# Mutational analysis of a minibinder against an OLD protein-like TOPRIM domain

The target was the OLD protein-like TOPRIM domain-containing protein from Bacillales.

Target sequence: MIVEGDTEEVVIRETVARMPEDMYKDFSYNWEVVKARGKAAIIPLVKYFNALGIYPNVIHDRDGGIEKAFNFNKSILDAVGDPNRVFPIKECMEDLLGYKSSSSDKPYKAYHFINSNWGKKWEDINPEWRGIIEQIIYGKKEINTSYIGVAATKDEN

Starting minibinder sequence: MSKRQKRRRAILSDARYLVRLVEQFEEAIEESDSDDYDADKAEASDEINEYVVDFAEEEREYFQ

This is the structural model for those sequences.
């Protein structure tokens, strides 16, 4: 999965720490987190992975109040080519989690917020965020899953 | 370390390098201060995309 930066990496690390054992093993085997360090690099990363036969999921900030950043959202969707693999987050990760964003120490503030507000179990994670991760992991199988050939059932049809 | 794990680590290393390269290209384009920026941006975008495809093809050959 491709994410925008260090804040998202922290949030995912705290999410993985709360996974049940079977989910953790599946995530560890089938998934990797790649930081784009902004929206501009998401598009080349998607093209790079597609050239390798890898079709990533993308989590990015919506950024509706930032015209240059918001304009990338359509280009990201076009590059991915499948809306089921693109997850625009409200306006940003901090908005989704429910605390006020700041220009400094964003990853540390996310860590502090999560450890103050999430319990240690999977069900204690922010429900909207948990739902996104469940949809990525379980809603659509990676190319390397055992039932790529069973894609003939075509649940997406 | 397994062959699968080696491929996975190499792909991640390449992805990080690509992100740095894109940042460098984006900075160079923005420093141009061109009002013909849309045309320059479109040309530079095509160059970045060609580089990305070539880079992926080199990695595919290496991991055949």
């Amino acid at each position: 999965m491709i994410v925008e930066g260090d804040t998202e990496e922290v949030v995912i690390r705290e999410t993985v720490a709360r996974m049940p054992e079977d989910m953790y093993k599946d995530f560890s085997y089938n998934w990797e987190v790649v930081k784009a360090r902004g929206k501009a690099a998401i598009i080349p990363l998607v093209k790079y992975f597609n050239a390798l036969g890898i079709y990533p999921n993308v989590i990015h900030d919506r950024d509706g109040g930032i015209e240059k950043a918001f304009n990338f959202n359509k280009s990201i969707l076009d590059a991915v080519g499948d809306p089921n693999r693109v997850f625009p987050i409200k306006e940003c990760m901090e908005d989704l989690l429910g605390y006020k964003s700041s220009s400094s120490d964003k990853p540390y503030k996310a860590y502090h917020f999560i450890n103050s507000n999430w319990g240690k179990k999977w069900e204690d994670i922010n429900p909207e965020w948990r739902g996104i991760i469940e949809q990525i992991i379980y809603g659509k199988k990676e190319i390397n899953t055992s039932y790529i050939g069973v894609a003939a059932t075509k649940d997406e049809n | 370390m397994s062959k699968r794990q080696k491929r996975r680590r190499a792909i991640l290393s390449d992805a990080r390098y690509l992100v740095r390269l894109v940042e460098q290209f984006e900075e160079a384009i923005e420093e141009s201060d061109s009002d013909d920026y849309d045309a320059d941006k479109a040309e530079a975008s095509d160059e970045i995309n060609e580089y990305v495809v070539d880079f992926a093809e080199e990695e595919r050959e290496y991991f055949q």

All structures and effects on binding described here came from computation, and none was measured experimentally.

## The second binder helix and the target helix bearing Tyr48

The first variant changed binder Val53 to Glu, at a position in the second helix with no steady target contact. The mutation was predicted to help binding, and the variant became the template, the best design so far and the basis for subsequent mutations. Glu53 made no steady contact either, although binder Ile11 now packed against target Tyr48. The acid may have suited the nearby target Lys47, but the contacts did not establish a cause.

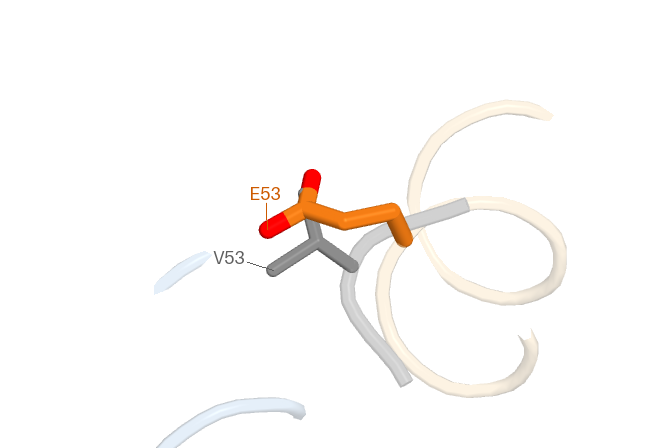
Val53 to Glu, with no target residue near enough to draw; close-ups show old side chains in gray, new ones in orange and target residues in blue. Throughout, dashed lines are the polar contacts of just the one model drawn; some don't hold up in repeat predictions, and the text doesn't count them.

The next variant combined Asn49 to Ser with Val52 to Ala. Asn49 had grazed target Lys47, while Val52 lay against Pro44, Lys47 and Tyr48. Carrying both mutations, the binder improved on the template in predicted binding, and both were retained. Ser49 packed against target Pro44 and Lys47, and Ala52 kept Pro44 and Tyr48. Binder Glu53 reached Lys47, and binder Ser45 formed a hydrogen bond to the backbone of target Ala40. Smaller side chains may have let the helices sit closer, though neither mutation could be credited alone.

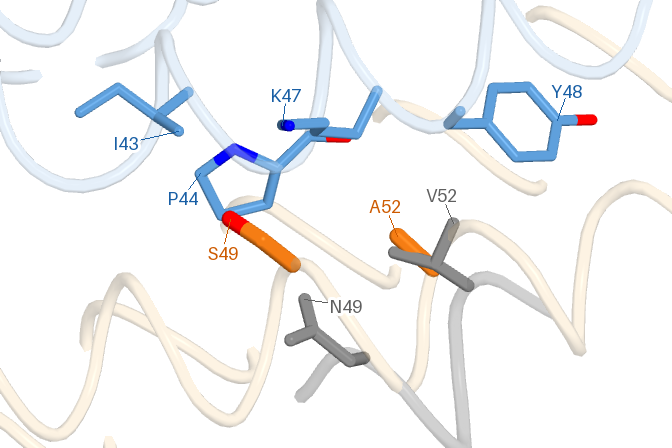
Val52 to Ala and Asn49 to Ser, beside target Ile43, Pro44, Lys47 and Tyr48.

Earlier in the same helix, binder Lys41, which brushed target Phe72, was changed to Tyr. Predicted binding after this mutation was weaker, and Lys41 was kept. The tyrosine found no steady partner, and the hydrogen bond from binder Ser45 to target Ala40 disappeared. The ring may have disturbed the local fit without gaining any aromatic packing.

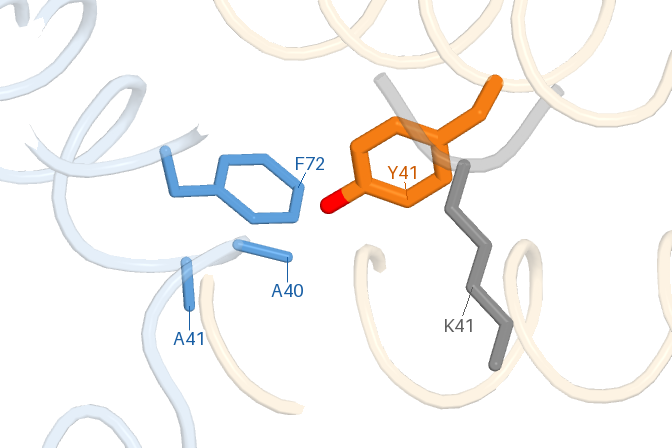
Lys41 to Tyr, shown with target Ala40, Ala41 and Phe72.

## The target strand at Glu32

In the first binder helix, Leu12 rested against target Glu32 and was mutated to His. This seemed to diminish the computed affinity, so the template was unchanged. His12 preserved the packing and added a hydrogen bond to Glu32. That bond perhaps failed to repay the cost of removing water from two polar groups.

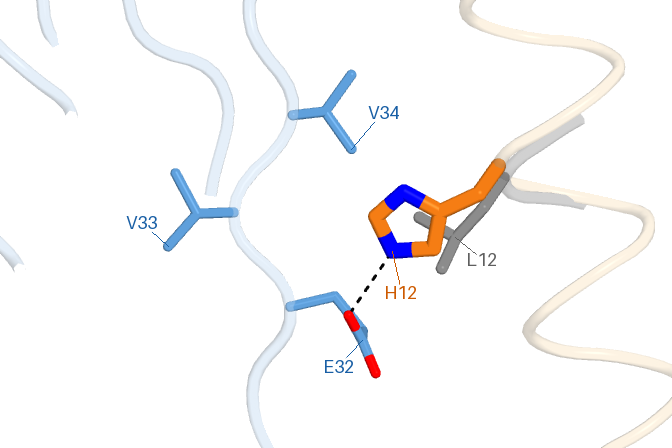
Leu12 to His, beside target Glu32, Val33 and Val34.

## The surface from target Pro44 to Leu52

Binder Phe55, which packed against target Tyr48, was mutated to Leu. Relative to the template, the mutation was predicted to favor complex formation, and it was carried forward. Leu55 held the same contact, while binder Leu18 gained packing against target Leu45. A smaller hydrophobic group apparently covered the tyrosine adequately and may have let neighboring residues settle.

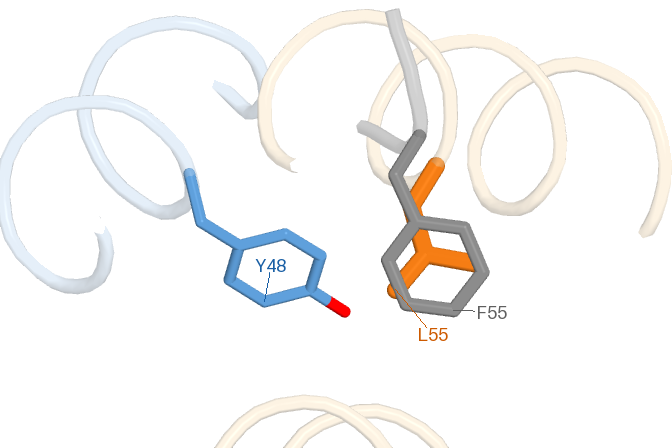
Phe55 to Leu, next to target Tyr48.

Ser49 to Val was then paired with Ala52 to Ile. In the template, Ser49 touched target Lys47, and Ala52 touched Pro44 and Tyr48. The pair hurt predicted binding severely and was discarded. Both new residues kept those partners and some packing appeared elsewhere, but the salt bridge from binder Asp38 to target Lys68 was lost, as were the contacts of binder Glu53 with Lys47 and binder Arg60 with Leu52. Losses on both sides of the mutations suggested that the larger, branched side chains had displaced the second helix.

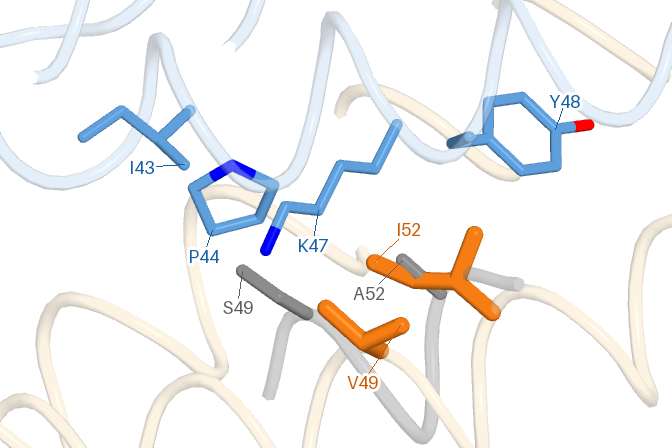
Ala52 to Ile and Ser49 to Val, with target Ile43, Pro44, Lys47 and Tyr48.

Another variant joined Ala56 to Gly with Glu59 to Arg. Ala56 had packed against target Tyr48, Ala51 and Leu52, whereas Glu59 only skimmed Tyr48 and Leu52. With these mutations the binder was improved in modelled binding, and it became the template. Both new residues touched the target only lightly. Binder Phe63 gained packing against target Leu52, while binder Ser49 and Glu53 lost theirs against Lys47. Glycine usually destabilizes a helix, but here it may have allowed a closer approach; its contribution could not be separated from that of Arg59.

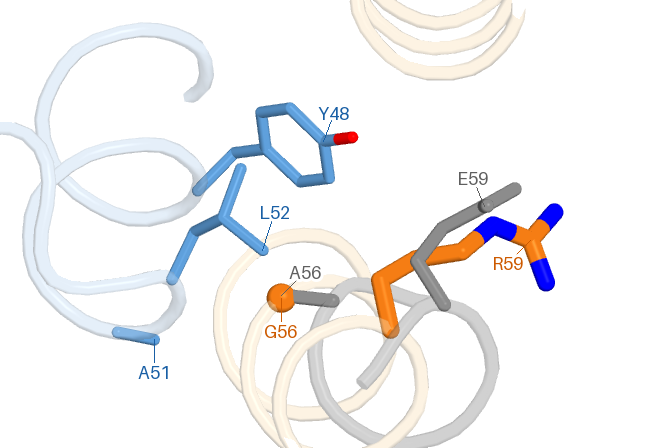
Ala56 to Gly and Glu59 to Arg, facing target Tyr48, Ala51 and Leu52.

Ala52 to Lys was tested together with Phe63 to Tyr, altering the residue against target Pro44 and Tyr48 and the one against target Leu52. Predicted binding was far weaker, and neither mutation was kept. The complex could not be modelled with confidence, so no new contacts could be assigned. A long, charged side chain in the tight space at binder position 52 was a plausible cause, although the added hydroxyl at 63 could also have contributed.

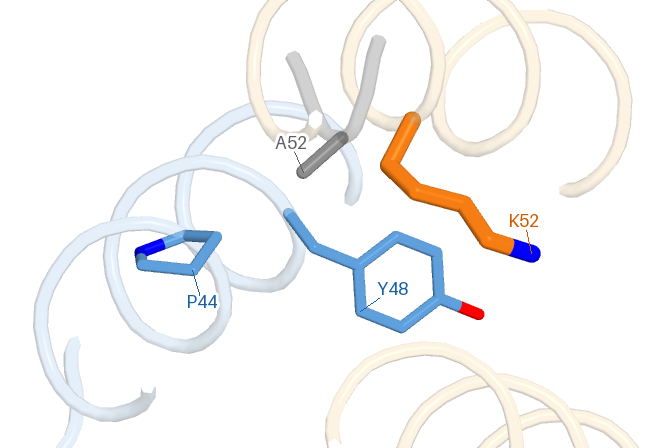
Ala52 to Lys, shown with target Pro44 and Tyr48.

Binder Gly56, in light contact with target Tyr48, Ala51 and Leu52, was next changed to Leu alone. This sharply diminished the expected affinity, and glycine remained. Despite its size, Leu56 merely grazed Tyr48 and Leu52. Binder Ser49 regained target Lys47, but binder Ala52 lost target Pro44 and the salt bridge from binder Asp38 to target Lys68 broke. The leucine probably acted as a wedge where there was little room.

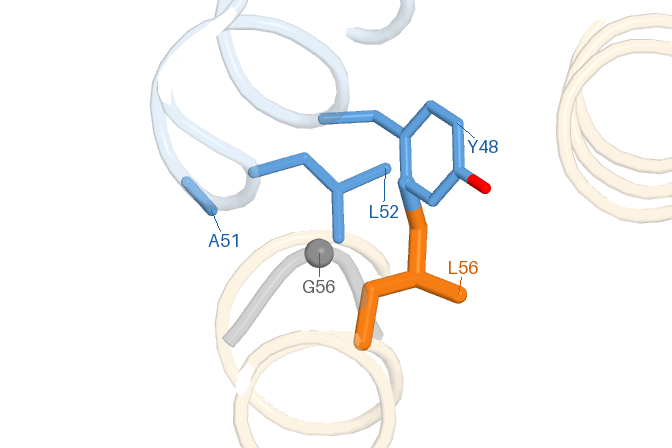
Gly56 to Leu, opposite target Tyr48, Ala51 and Leu52.

Glu26 to Lys and Arg60 to Trp changed a residue at the fringe of target Ala40 and one lying against target Leu52. Relative to the template, the pair seemed to leave modelled complex formation essentially unaffected, and it was not adopted. Both positions kept their contacts, while binder Ser49 gained target Lys47 and binder Ala52 lost target Tyr48. Unless the effects cancelled, neither the charge reversal nor the large ring mattered much.

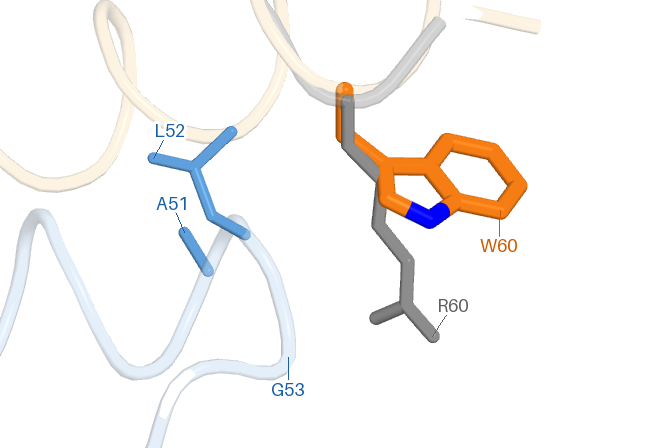
Arg60 to Trp, near target Ala51, Leu52 and Gly53.

Ser49 to Ile was combined with Gly56 to Lys. Ser49 had lightly touched target Ile43, Pro44 and Lys47, and Gly56 lay close to Tyr48, Ala51 and Leu52. The change was predicted to hurt binding greatly and was rejected. No reliable placement of the binder emerged. Crowding was a likely explanation, consistent with the result for leucine at binder position 56, but either mutation could have contributed.

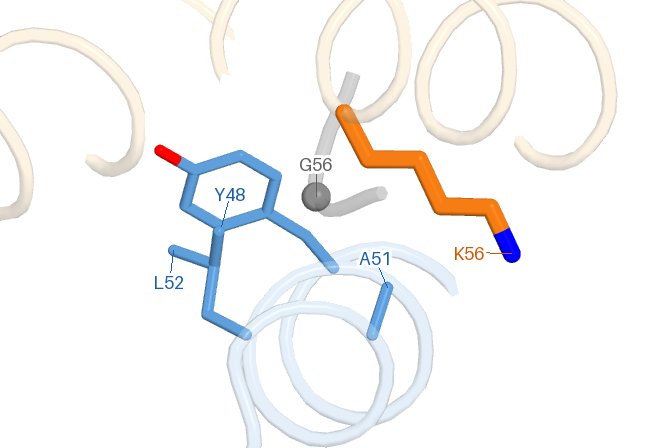
Gly56 to Lys, with target Tyr48, Ala51 and Leu52.

Leu18 to Val, at a first-helix position packed against target Leu45 and Tyr48, was accompanied by Ser49 to Leu, at the light contact with target Ile43, Pro44 and Lys47. Carrying these, the binder was impaired in predicted binding, and the template stood. Val18 touched target Pro44 and Leu45 but no longer Tyr48, and Leu49 packed against Ile43 and Pro44. Binder Val22 and Arg59 gained packing, but binder Asp38 lost its salt bridge to Lys68 and binder Phe63 left Leu52. The new hydrophobic contacts seemed to come at the expense of the wider fit.

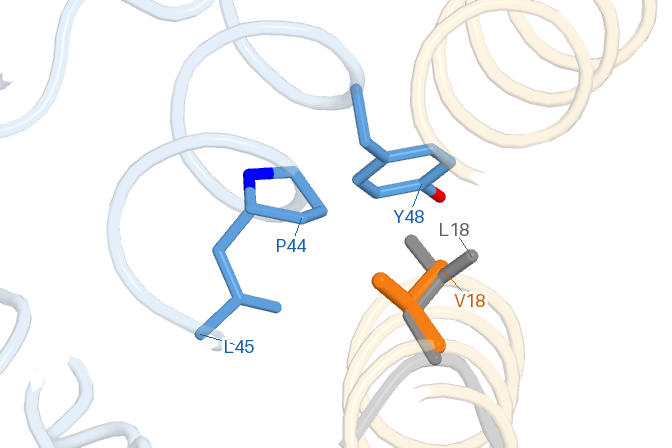
Leu18 to Val, beside target Pro44, Leu45 and Tyr48.

## Contacts around target Arg37, Tyr29 and Tyr48

Glu23 to Gly was paired with Arg60 to Asn. Glu23 had formed a salt bridge with target loop residue Arg37, and Arg60 packed against target Leu52. Computed binding afterwards was about the same, and the pair was not retained. Gly23 had no steady contact, Asn60 still touched Leu52, and binder Ala52 lost target Tyr48. The salt bridge therefore appeared dispensable in this setting, perhaps because water competed for both charges.

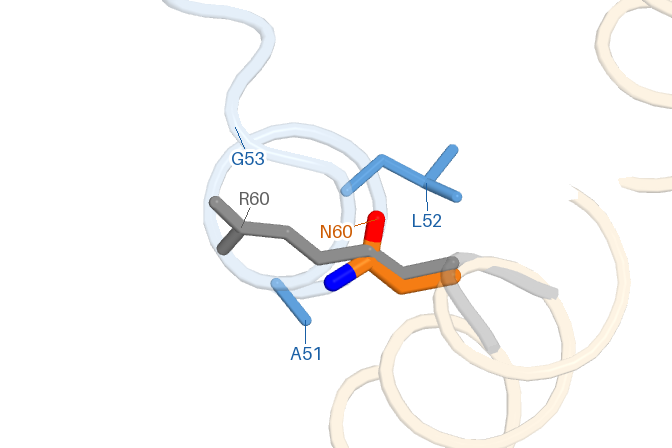
Arg60 to Asn, shown with target Ala51, Leu52 and Gly53.

A further variant carried Arg4 to Met and Leu55 to Glu. Arg4 had packed against target Tyr29 and hydrogen bonded to its backbone, while Leu55 covered target Tyr48. Together the mutations seemed to reduce predicted affinity greatly, and both were dropped. Met4 lacked the hydrogen bond and only brushed Tyr29, while Glu55 remained against Tyr48. The loss of a polar anchor, the placement of a charge against an aromatic ring, or both could have been responsible.

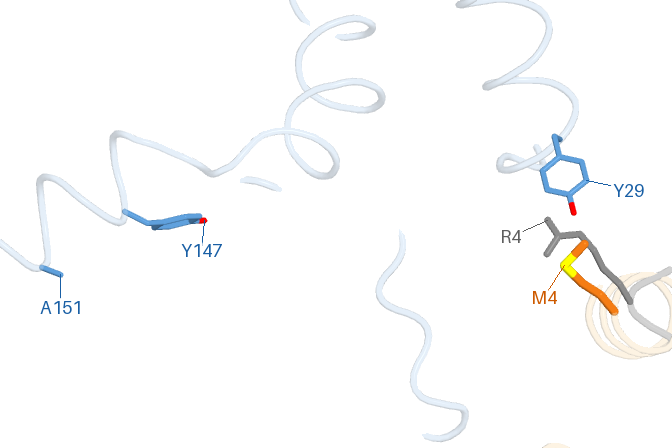
Arg4 to Met, with target Tyr29, Tyr147 and Ala151.

## The second binder helix, from target Ala40 to Leu52

Ile48 to Glu and Phe63 to Leu altered the binder residues that packed against target Pro44 and Leu52, respectively. Relative to the template, they were predicted to disfavor complex formation strongly, and neither was kept. The binding arrangement was too uncertain to yield contacts. A carboxylate against the nonpolar proline ring seemed the more disruptive change, though it was not tested alone.

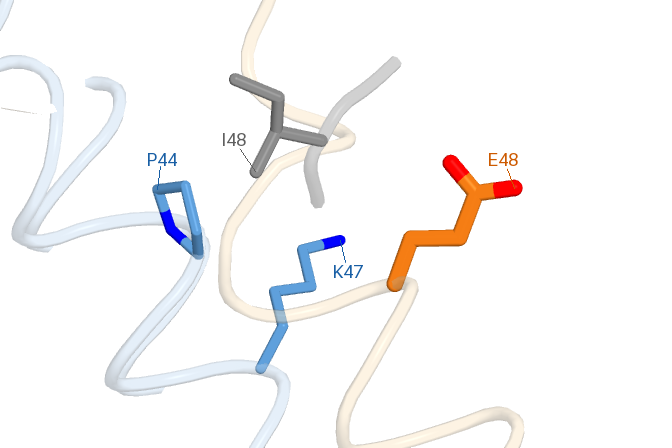
Ile48 to Glu, with the variant superimposed on the template's pose beside target Pro44 and Lys47.

Binder Glu57, which just reached target Ala51, was mutated to Lys. The change was roughly neutral for predicted binding, so Glu57 stayed. Lysine made the same marginal contact, suggesting that this position was largely exposed and indifferent to the sign of its charge.

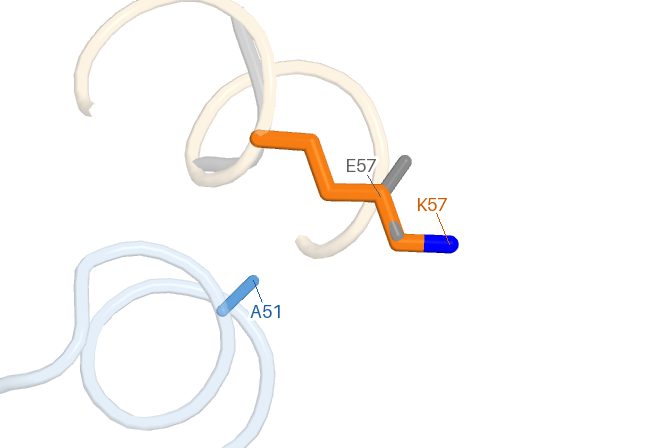
Glu57 to Lys, near target Ala51.

Ala10 to Glu was combined with Ser45 to Leu. Ala10 had grazed target Tyr48, and Ser45 was hydrogen bonded to the backbone of target Ala40. Carrying both, the binder was improved in predicted binding and replaced the template. Glu10 made no steady contact, whereas binder Leu45 gave up the hydrogen bond and packed against target Ala40, Pro44 and Phe72. Binder Ser49 regained Lys47, and binder Val22 lost Ala40. Filling this nonpolar patch was the likelier source of the gain, although the mutations were not separated.

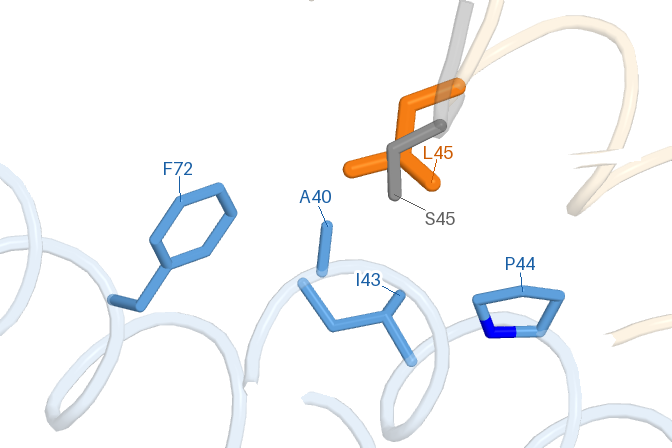
Ser45 to Leu, among target Ala40, Ile43, Pro44 and Phe72.

## The resulting interface

This last variant was the best overall, with a confidently modelled interface and far stronger predicted binding than the starting design. It carried Ala10 to Glu, Ser45 to Leu, Asn49 to Ser, Val52 to Ala, Val53 to Glu, Phe55 to Leu, Ala56 to Gly and Glu59 to Arg.

Final sequence: MSKRQKRRREILSDARYLVRLVEQFEEAIEESDSDDYDADKAEALDEISEYAEDLGEERREYFQ

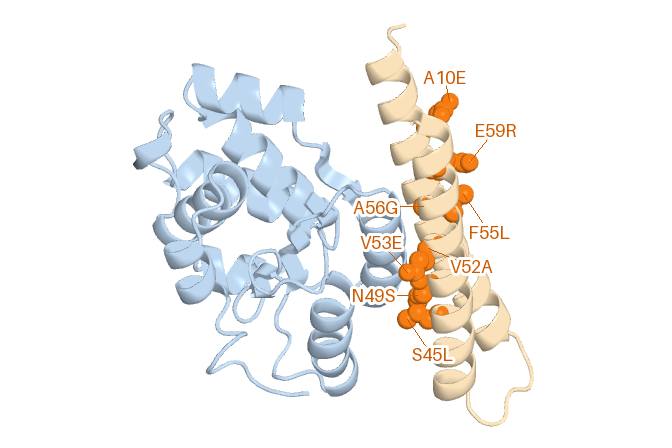
The final complex, with the target in pale blue, the binder in pale orange and side chains differing from the start as orange spheres.

The predictions favored hydrophobic coverage of the target surface around Pro44, Leu45, Tyr48 and Leu52. From the first binder helix, Ile11 met target Phe49 and Leu52, Leu18 met Leu45 and Tyr48, and Val19 met Ala36, Arg37 and Leu45. From the second, Leu45 filled the patch beside target Phe72, Ile48 covered Pro44, Leu55 covered Tyr48 and Phe63 reached Leu52. Leucine was also preferred to histidine at binder position 12.

Polar contacts accompanied this core: binder Arg4 to the target Tyr29 backbone, Arg8 to Glu32 and the backbone of Ser28 and Trp31, Asp14 to Tyr48, and Asp38 to Lys68. Of these binder residues, only Arg4 was mutated, and never alone. Positions 23, 26, 57 and 60 appeared tolerant.

Above all, the predictions favored small residues at binder positions 49, 52 and 56, where serine, alanine and glycine faced the target helix. They argued against bulk at these sites, against tyrosine at 41 and, on the evidence of paired mutations, against charged side chains at 48, 52 and 55.